Scientist: The target is a GGDEF family protein from Vibrio: MNFFKWSEDFEVGIDSIDHQHKKLVELINRYGEEIKENEIKEIQKTLSDLSNYSIYHFAEEEGIMARSGIPEEHIKKHRCEHENFISSIGSIVDSSSRLNESQLSQLFDFLVNWLATHILCCDKRMVKQISLIKDGLEPNSDFFDEEFEYNKAIDILQSSLF

The starting minibinder is: NEEEEEDEEEEFELKMLILVLHMVKEFIEFISDSLTEEQIEFLIELLKMLKKKAKKKMKKNKKFRDLFEKIIKIIEEIIKILKEILKKKRKKKQ

The predicted pose of the binder on its target:
């Protein structure tokens, strides 16, 4: 298990969102420590807290997008992705008491990878679009300004599929 | 009992695959402009293989039909997105 190591690279530039991202990192890493210590009751509570805090955090992101003038079509897409995550993770969390250590670790590794991807690909793009709107520039459909290597995408896909 | 334990393990693996496929879908949409035609074609082939495996397993094991249907649907959505990206890239080349 590789714990989430926070760095300045994850800061998106909105204080409330950066604070919420750090809180999500804290919850994920706490879950990882509880797996190592075999603290089953704490694991269930921490995963529930993570799910509930994710719902709160996603609502905050969506609210900022709406107030900042991001087109509704983009907000709906982002919200759909949030809803798919919450629904899917909730299904696994509900059965978490029956998971063995290997399965709990697989979920931990996914959560670390998901949060890193969410911050770097989704939330940084959101903040950049907001900045363009404030400067009187039109948002465009291609917001991805962070270099993201194809090899990283393939590694994630192959590791997850095969 | 051993049958219930095997079913719970399979259910977990299918639910994890659903999570992973949702993340892959979002990821592909965000990197769409940086994908080459060769990379897109490779991704489509991988996803077609996974879809074929999921359909075969669904026919043999009817217990988790709903989970398999979700997996197949997400795979089809990702393939559709990749084909649209590929069509746009070929059009720009002309």
């Amino acid at each position: 298990m590789n714990f989430f190591k926070w760095s300045e690279d994850f800061e998106v530039g909105i204080d409330s969102i950066d604070h919420q991202h750090k809180k999500l990192v804290e919850l994920i890493n706490r879950y990882g420590e509880e797996i190592k210590e075999n603290e089953i009751k704490e694991i269930q509570k921490t995963l529930s807290d993570l799910s509930n805090y994710s719902i709160y955090h996603f609502a905050e992101e969506e609210g900022i997008m709406a107030r900042s003038g991001i087109p509704e079509e983009h907000i709906k897409k982002h919200r759909c992705e949030h809803e798919n995550f919450i629904s899917s993770i909730g299904s696994i969390v509900d059965s978490s008491s029956r998971l063995n250590e290997s399965q709990l670790s697989q979920l931990f590794d996914f959560l670390v990878n998901w949060l890193a991807t969410h911050i770097l690909c989704c939330d940084k793009r959101m903040v950049k679009q907001i900045s363009l709107i404030k400067d009187g520039l039109e948002p465009n459909s291609d917001f991805f300004d962070e270099e993201f290597e194809y090899n990283k995408a393939i590694d994630i896909l192959q590791s997850s599929l095969f | 009992n051993e049958e219930e334990e095997e079913d719970e393990e399979e259910e977990f693996e299918l639910k994890m695959l659903i999570l992973v496929l949702h993340m892959v879908k979002e990821f592909i949409e965000f990197i769409s402009d940086s994908l080459t035609e060769e990379q897109i074609e490779f991704l489509i082939e991988l996803l077609k293989m996974l879809k074929k495996k999921a359909k075969k397993k669904m026919k043999k094991n009817k217990k988790f039909r709903d989970l398999f249907e979700k997996i197949i649907k997400i795979i089809e959505e990702i393939i559709k997105i990749l084909k649209e990206i590929l069509k746009k890239k070929r059009k720009k080349k002309q």

Every structure and outcome here is computed, so prediction rather than experiment decides how each mutant scores.

The first mutant carries E8Y and F12Y, in the binder's first helix. Glu8 forms a salt bridge with the target's Arg98, and Phe12 rests against its Ile92, Leu99, Gln103 and Gln106. What happens?

Colleague: It scores below the parent, our starting design. Tyr8 hydrogen-bonds to Arg98, and Tyr12 to Gln103's backbone and Gln106. These bonds may not repay the lost charge pair and a hydroxyl near greasy side chains.

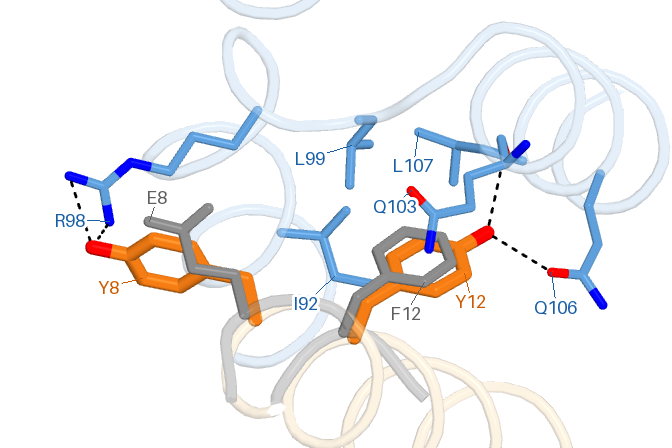
F12Y and E8Y near the target's Ile92, Arg98 and Gln106, with old side chains gray, new ones orange and target residues blue. Only one of the repeated predictions is pictured each time, with dashes for its possible hydrogen bonds; the text follows the consensus of the predictions, so the two can differ.

Scientist: What about H22Y with F27L? His22 touches the target's Asn84, and Phe27 its Thr117.

Colleague: This scores above the parent and replaces it. Tyr22 keeps Asn84, while Leu27 keeps Thr117 and adds the target's Glu149. Leucine may fit better than a rigid ring, though either mutation could be responsible.

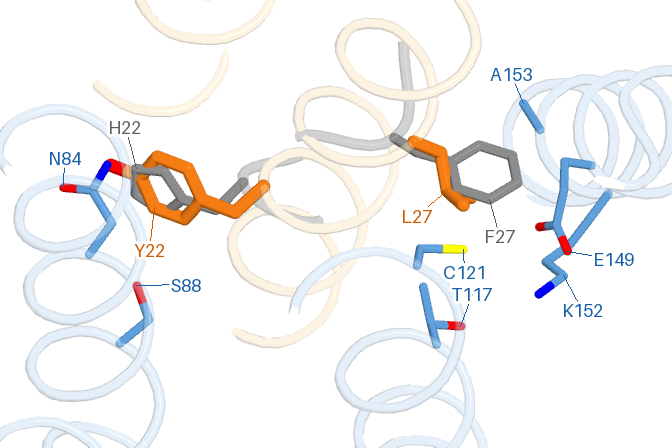
F27L and H22Y with the target's Asn84, Thr117 and Glu149.

Scientist: Next come L19M and L27H. Leu19 nestles among the target's Phe85, Ser88, Ile89, Ile92 and Phe110; Leu27 meets its Thr117 and Glu149.

Colleague: The pair scores below the parent. Met19 keeps the same neighbors, and His27 hydrogen-bonds to Glu149. Methionine's flexibility or partial burial of the polar histidine could be the cost.

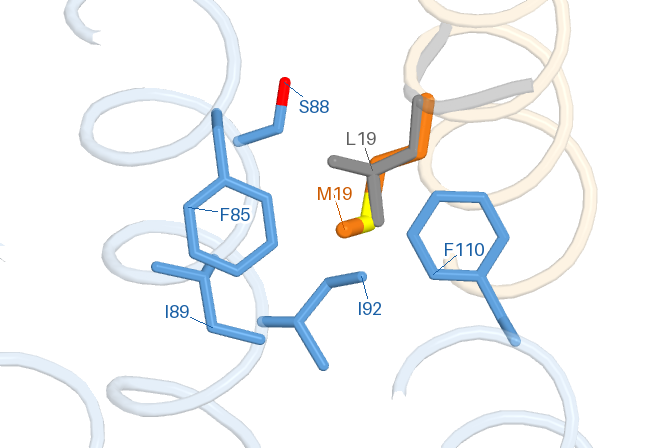
L19M among the target's Phe85, Ile89, Ile92 and Phe110.

Scientist: And E13Q with V20K? Glu13 has no stable contact, while Val20 touches the target's Phe110 and Ile156.

Colleague: That scores above the parent, so both carry forward. Gln13 hydrogen-bonds to the target's Gln106, and Lys20 keeps valine's partners, presumably through its hydrocarbon stem. Both also make the binder less negative, which may suit this acidic target.

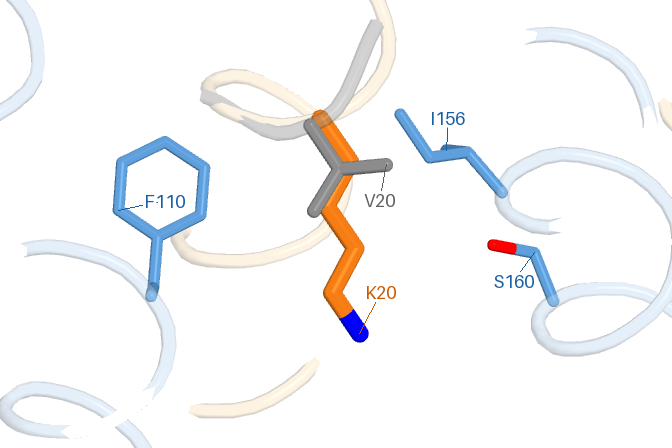
V20K beside the target's Phe110 and Ile156.

Scientist: Now F12H and L17E. Phe12 lies against the target's Leu99, Gln103 and Gln106, and Leu17 only grazes its Ser160.

Colleague: The mutant scores below the parent. His12 hydrogen-bonds to Gln106, and Glu17 to Ser160 and the backbone of the target's Leu161. However, the binder's second helix loses its contacts with Leu161, so the new bonds may come at the expense of hydrophobic packing.

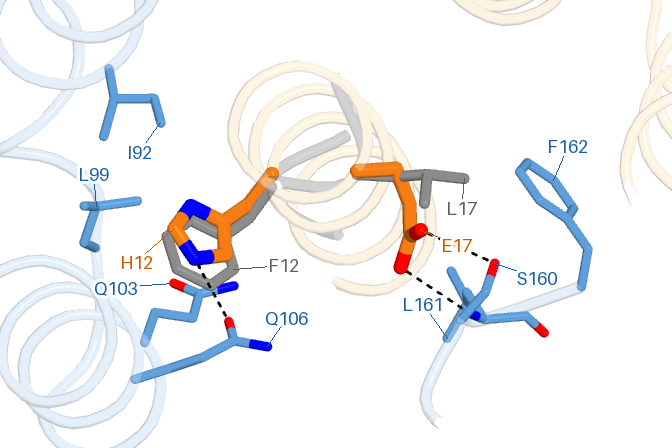
F12H and L17E with the target's Gln106, Ser160 and Leu161.

Scientist: Suppose that same Phe12 takes F12L, alongside L50F. Leu50, in the second helix, touches the target's Ser160 and Leu161.

Colleague: This one falls far below the parent. Leu12 no longer reaches Gln106, while Phe50 adds the target's Leu157. Leucine may underfill one site, or phenylalanine crowd the other.

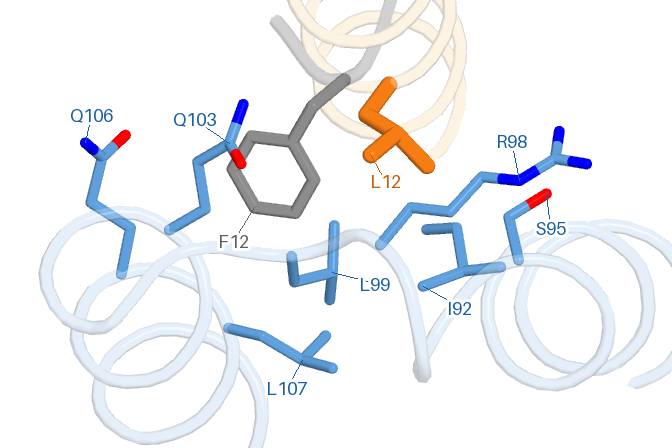
F12L near the target's Leu99, Gln103 and Gln106.

Scientist: How about K15M alone? Lys15 hydrogen-bonds to the target's Ser91 and leans on its Ile92.

Colleague: It scores level with the parent, which stays. Met15 touches both without the hydrogen bond, suggesting that lysine's charged tip is dispensable.

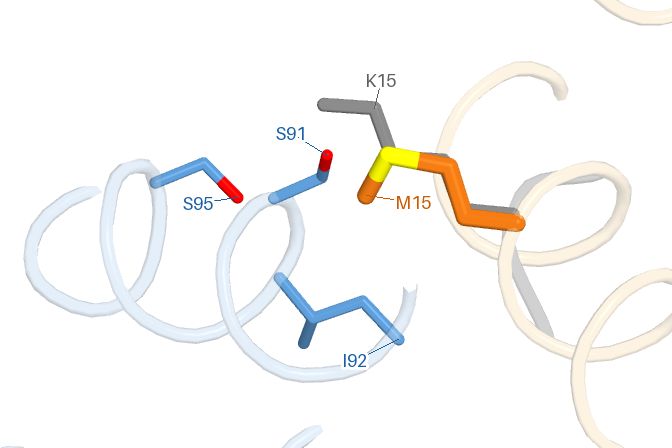
K15M next to the target's Ser91 and Ile92.

Scientist: And K20F, where Lys20 lies against the target's Phe110 and Ile156?

Colleague: The score is essentially unchanged, and lysine stays. Phe20 meets the same residues, so neither a positive charge nor an aromatic ring seems required here.

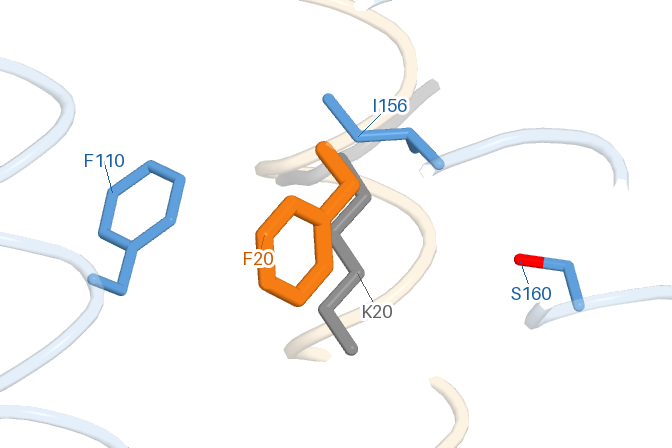
K20F with the target's Phe110 and Ile156.

Scientist: Take Q13H with K15Q. Gln13 hydrogen-bonds to the target's Gln106, and Lys15 to its Ser91.

Colleague: Together they score below the parent. His13 finds no lasting partner, Gln15 retains only the target's Ile92, and the binder's Glu9 loses its bond to the target's Gln103. The combined losses may matter, though methionine managed without the Ser91 bond.

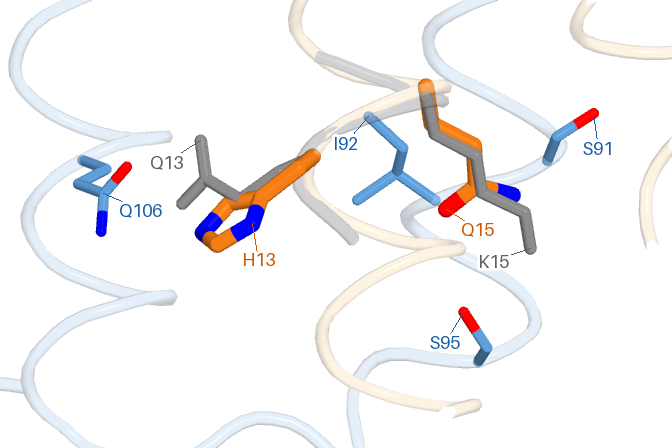
K15Q and Q13H near the target's Ser91, Ile92 and Gln106.

Scientist: What do E11V and I18F do? Glu11 has no consistent contact, and Ile18 just brushes the target's Ser88.

Colleague: They score below the parent. Val11 stays unengaged, Phe18 settles on Ser88, and the binder's Tyr22 shifts from the target's Asn84 to its Glu81 and Phe85. The contacts offer no clear explanation.

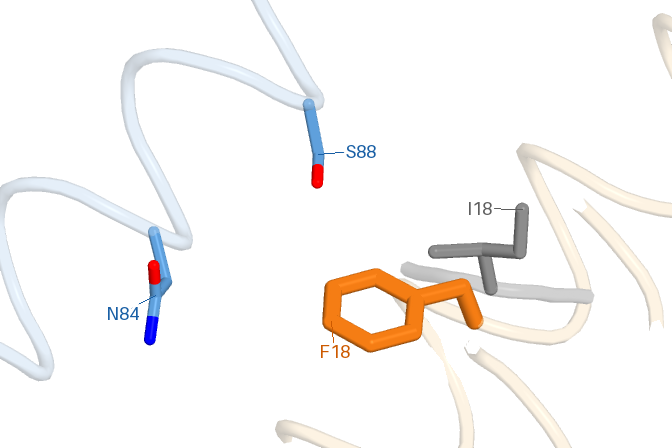
I18F beside the target's Asn84 and Ser88.

Scientist: Next is L19S with K53D. Leu19 fills the patch around the target's Phe85, Ile89, Ile92 and Phe110, and Lys53 hydrogen-bonds to the backbone of its Ser160 and Leu161.

Colleague: The mutant scores about the same as the parent and isn't kept. Ser19 hydrogen-bonds to the target's Ser88 and retains Phe110, while Asp53 touches its Phe162. The contacts don't explain why losing so much packing is tolerated.

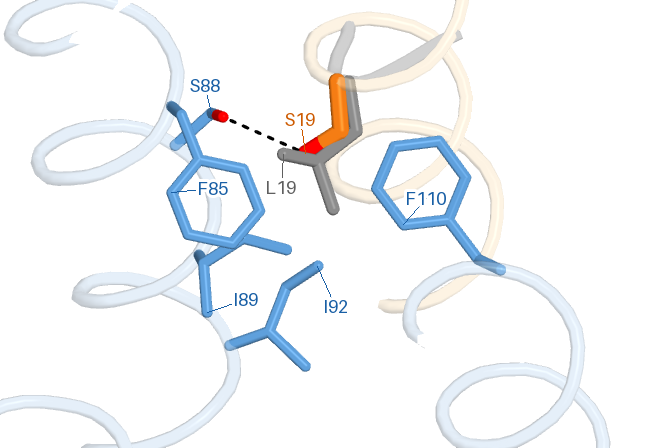
L19S among the target's Phe85, Ser88, Ile92 and Phe110.

Scientist: What about F12Q and Q39I? Phe12 sits on the target's Leu99, Gln103 and Gln106; Gln39, in the second helix, on its Tyr150.

Colleague: That scores far below the parent, and the predicted placement is too uncertain to read contacts from. Every mutant replacing Phe12 has lost ground, suggesting its nonpolar ring is an anchor, although each carries another mutation.

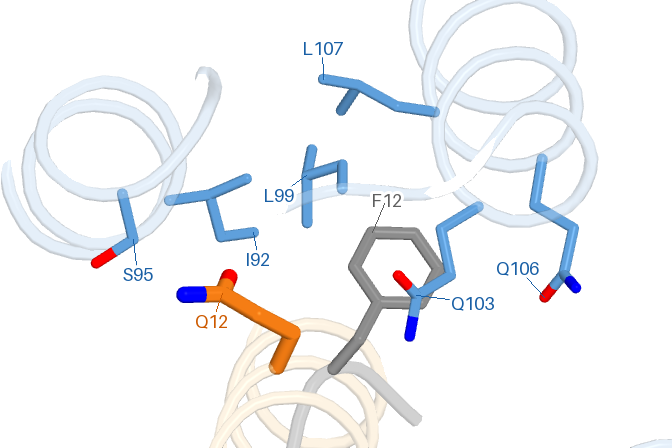
F12Q with the target's Leu99, Gln103 and Gln106.

Scientist: Now Q13P and E26F. Gln13 bonds to the target's Gln106, while Glu26 touches its Cys122 and sits near the like-charged Glu81.

Colleague: It ties with the parent, which remains. Pro13 loses the bond, and Phe26 lies against Glu81 and Cys122. Relieved repulsion might offset proline's strain on the helix, or neither may matter much.

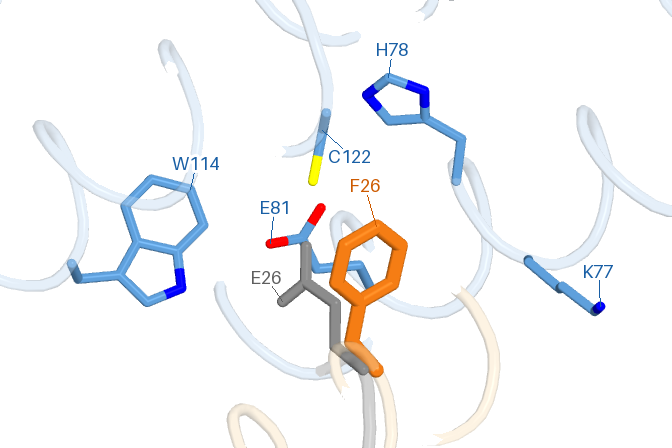
E26F near the target's Glu81 and Cys122.

Scientist: And L19E alone, where leucine meets the target's Phe85, Ser88, Ile89, Ile92 and Phe110?

Colleague: It scores below the parent. Glu19 hydrogen-bonds to Ser88 but loses Phe85 and Ile92. Since small, neutral serine is tolerated in a pair, the likelier problem is placing a charge among hydrophobic residues.

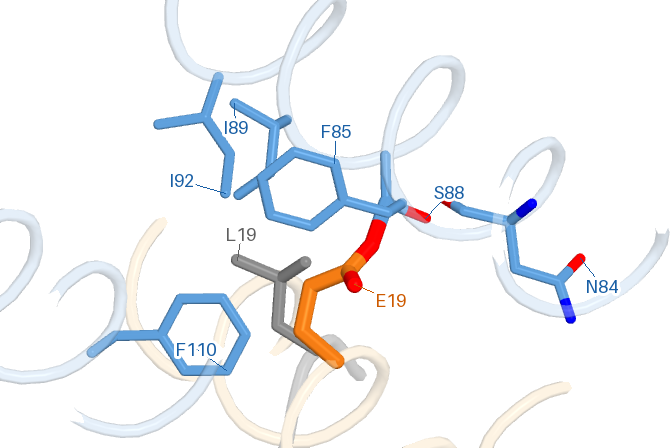
L19E among the target's Phe85, Ser88, Ile89 and Phe110.

Scientist: What of F30N? Phe30, late in the first helix, touches the target's Cys122.

Colleague: This mutant scores far above the parent and takes its place. Asn30 rests against the target's Arg125 and hydrogen-bonds to its Glu149. A small amide probably suits these charged neighbors better than a bulky, nonpolar ring.

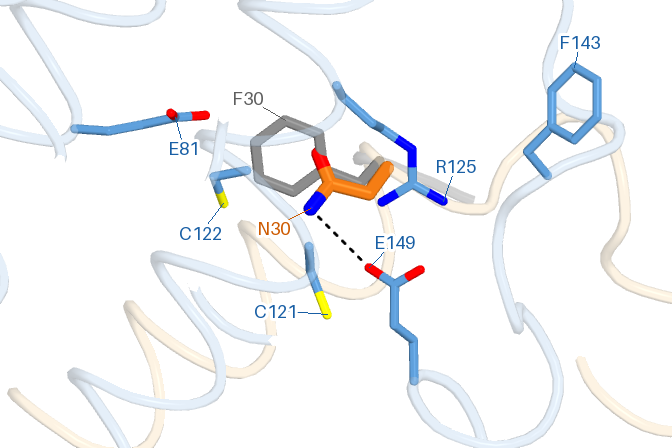
F30N with the target's Cys122, Arg125 and Glu149.

Scientist: Then S34K, where Ser34 touches the target's Glu146?

Colleague: It scores on a par with the parent, so serine stays. Lys34 keeps that contact and adds a salt bridge to the target's Asp142, perhaps too exposed to water to contribute much.

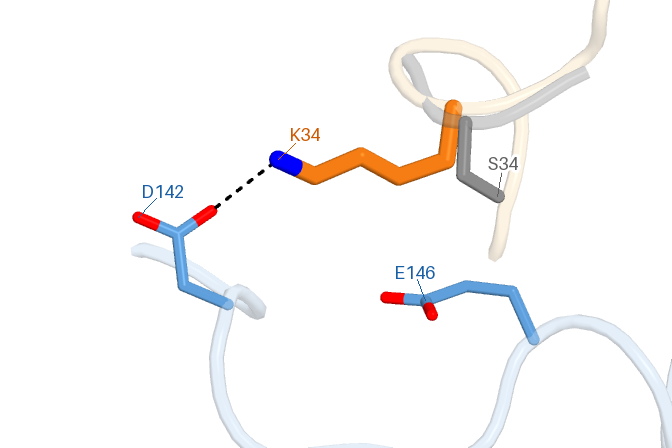
S34K beside the target's Asp142 and Glu146.

Scientist: Does K15M behave differently on this parent? Lys15 still hydrogen-bonds to the target's Ser91 and touches its Ile92.

Colleague: Again it scores even with the parent and is set aside. Met15 contacts both residues, so a long side chain lying across them appears sufficient.

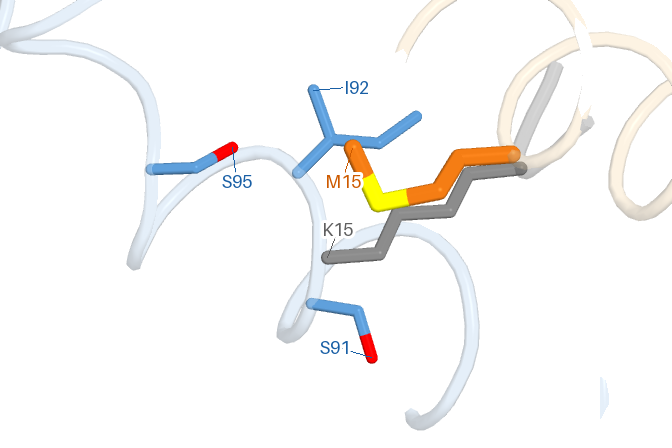
K15M against the target's Ser91 and Ile92.

Scientist: Which design is best overall?

Colleague: The one carrying E13Q, V20K, H22Y, F27L and F30N. It scores far above the start, with a confidently predicted interface, and reads: NEEEEEDEEEEFQLKMLILKLYMVKELIENISDSLTEEQIEFLIELLKMLKKKAKKKMKKNKKFRDLFEKIIKIIEEIIKILKEILKKKRKKKQ

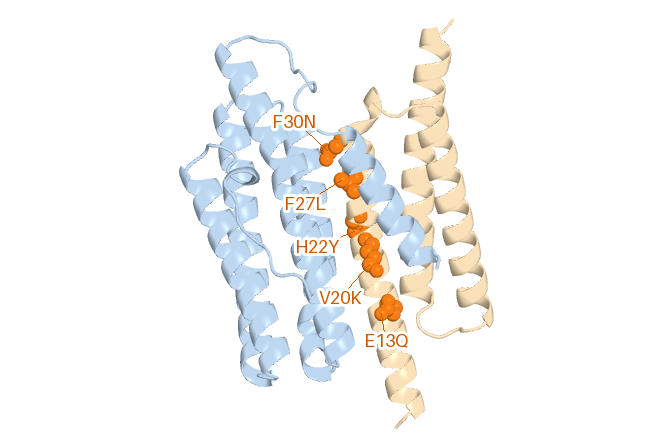
The final complex, with the target pale blue, the binder pale orange and side chains that differ from the start as orange spheres.

Scientist: So what does this target want from a binder?

Colleague: The predictions favor a hydrophobic core with well-matched polar edges. In the binder's first helix, keep phenylalanine at 12, against the target's Leu99, Gln103 and Gln106. Met16, Leu19 and Met23 cover the area around the target's Phe110, while Leu43, Leu46 and Leu50 in the second helix line its stretch from Tyr150 to Leu161. Of these, only 19 and 50 are tested.

The clearest gain comes from a small polar residue, asparagine, at 30, by the target's Arg125 and Glu149. Tyr22 with Leu27, and Gln13 with Lys20, are favored as pairs. Position 15 accepts lysine or methionine, and 20 lysine or phenylalanine.

Avoid replacing Phe12, putting a negative charge at 19, or leaving a bulky ring at 30. Nor should an extra hydrogen bond or salt bridge alone be expected to raise predicted affinity.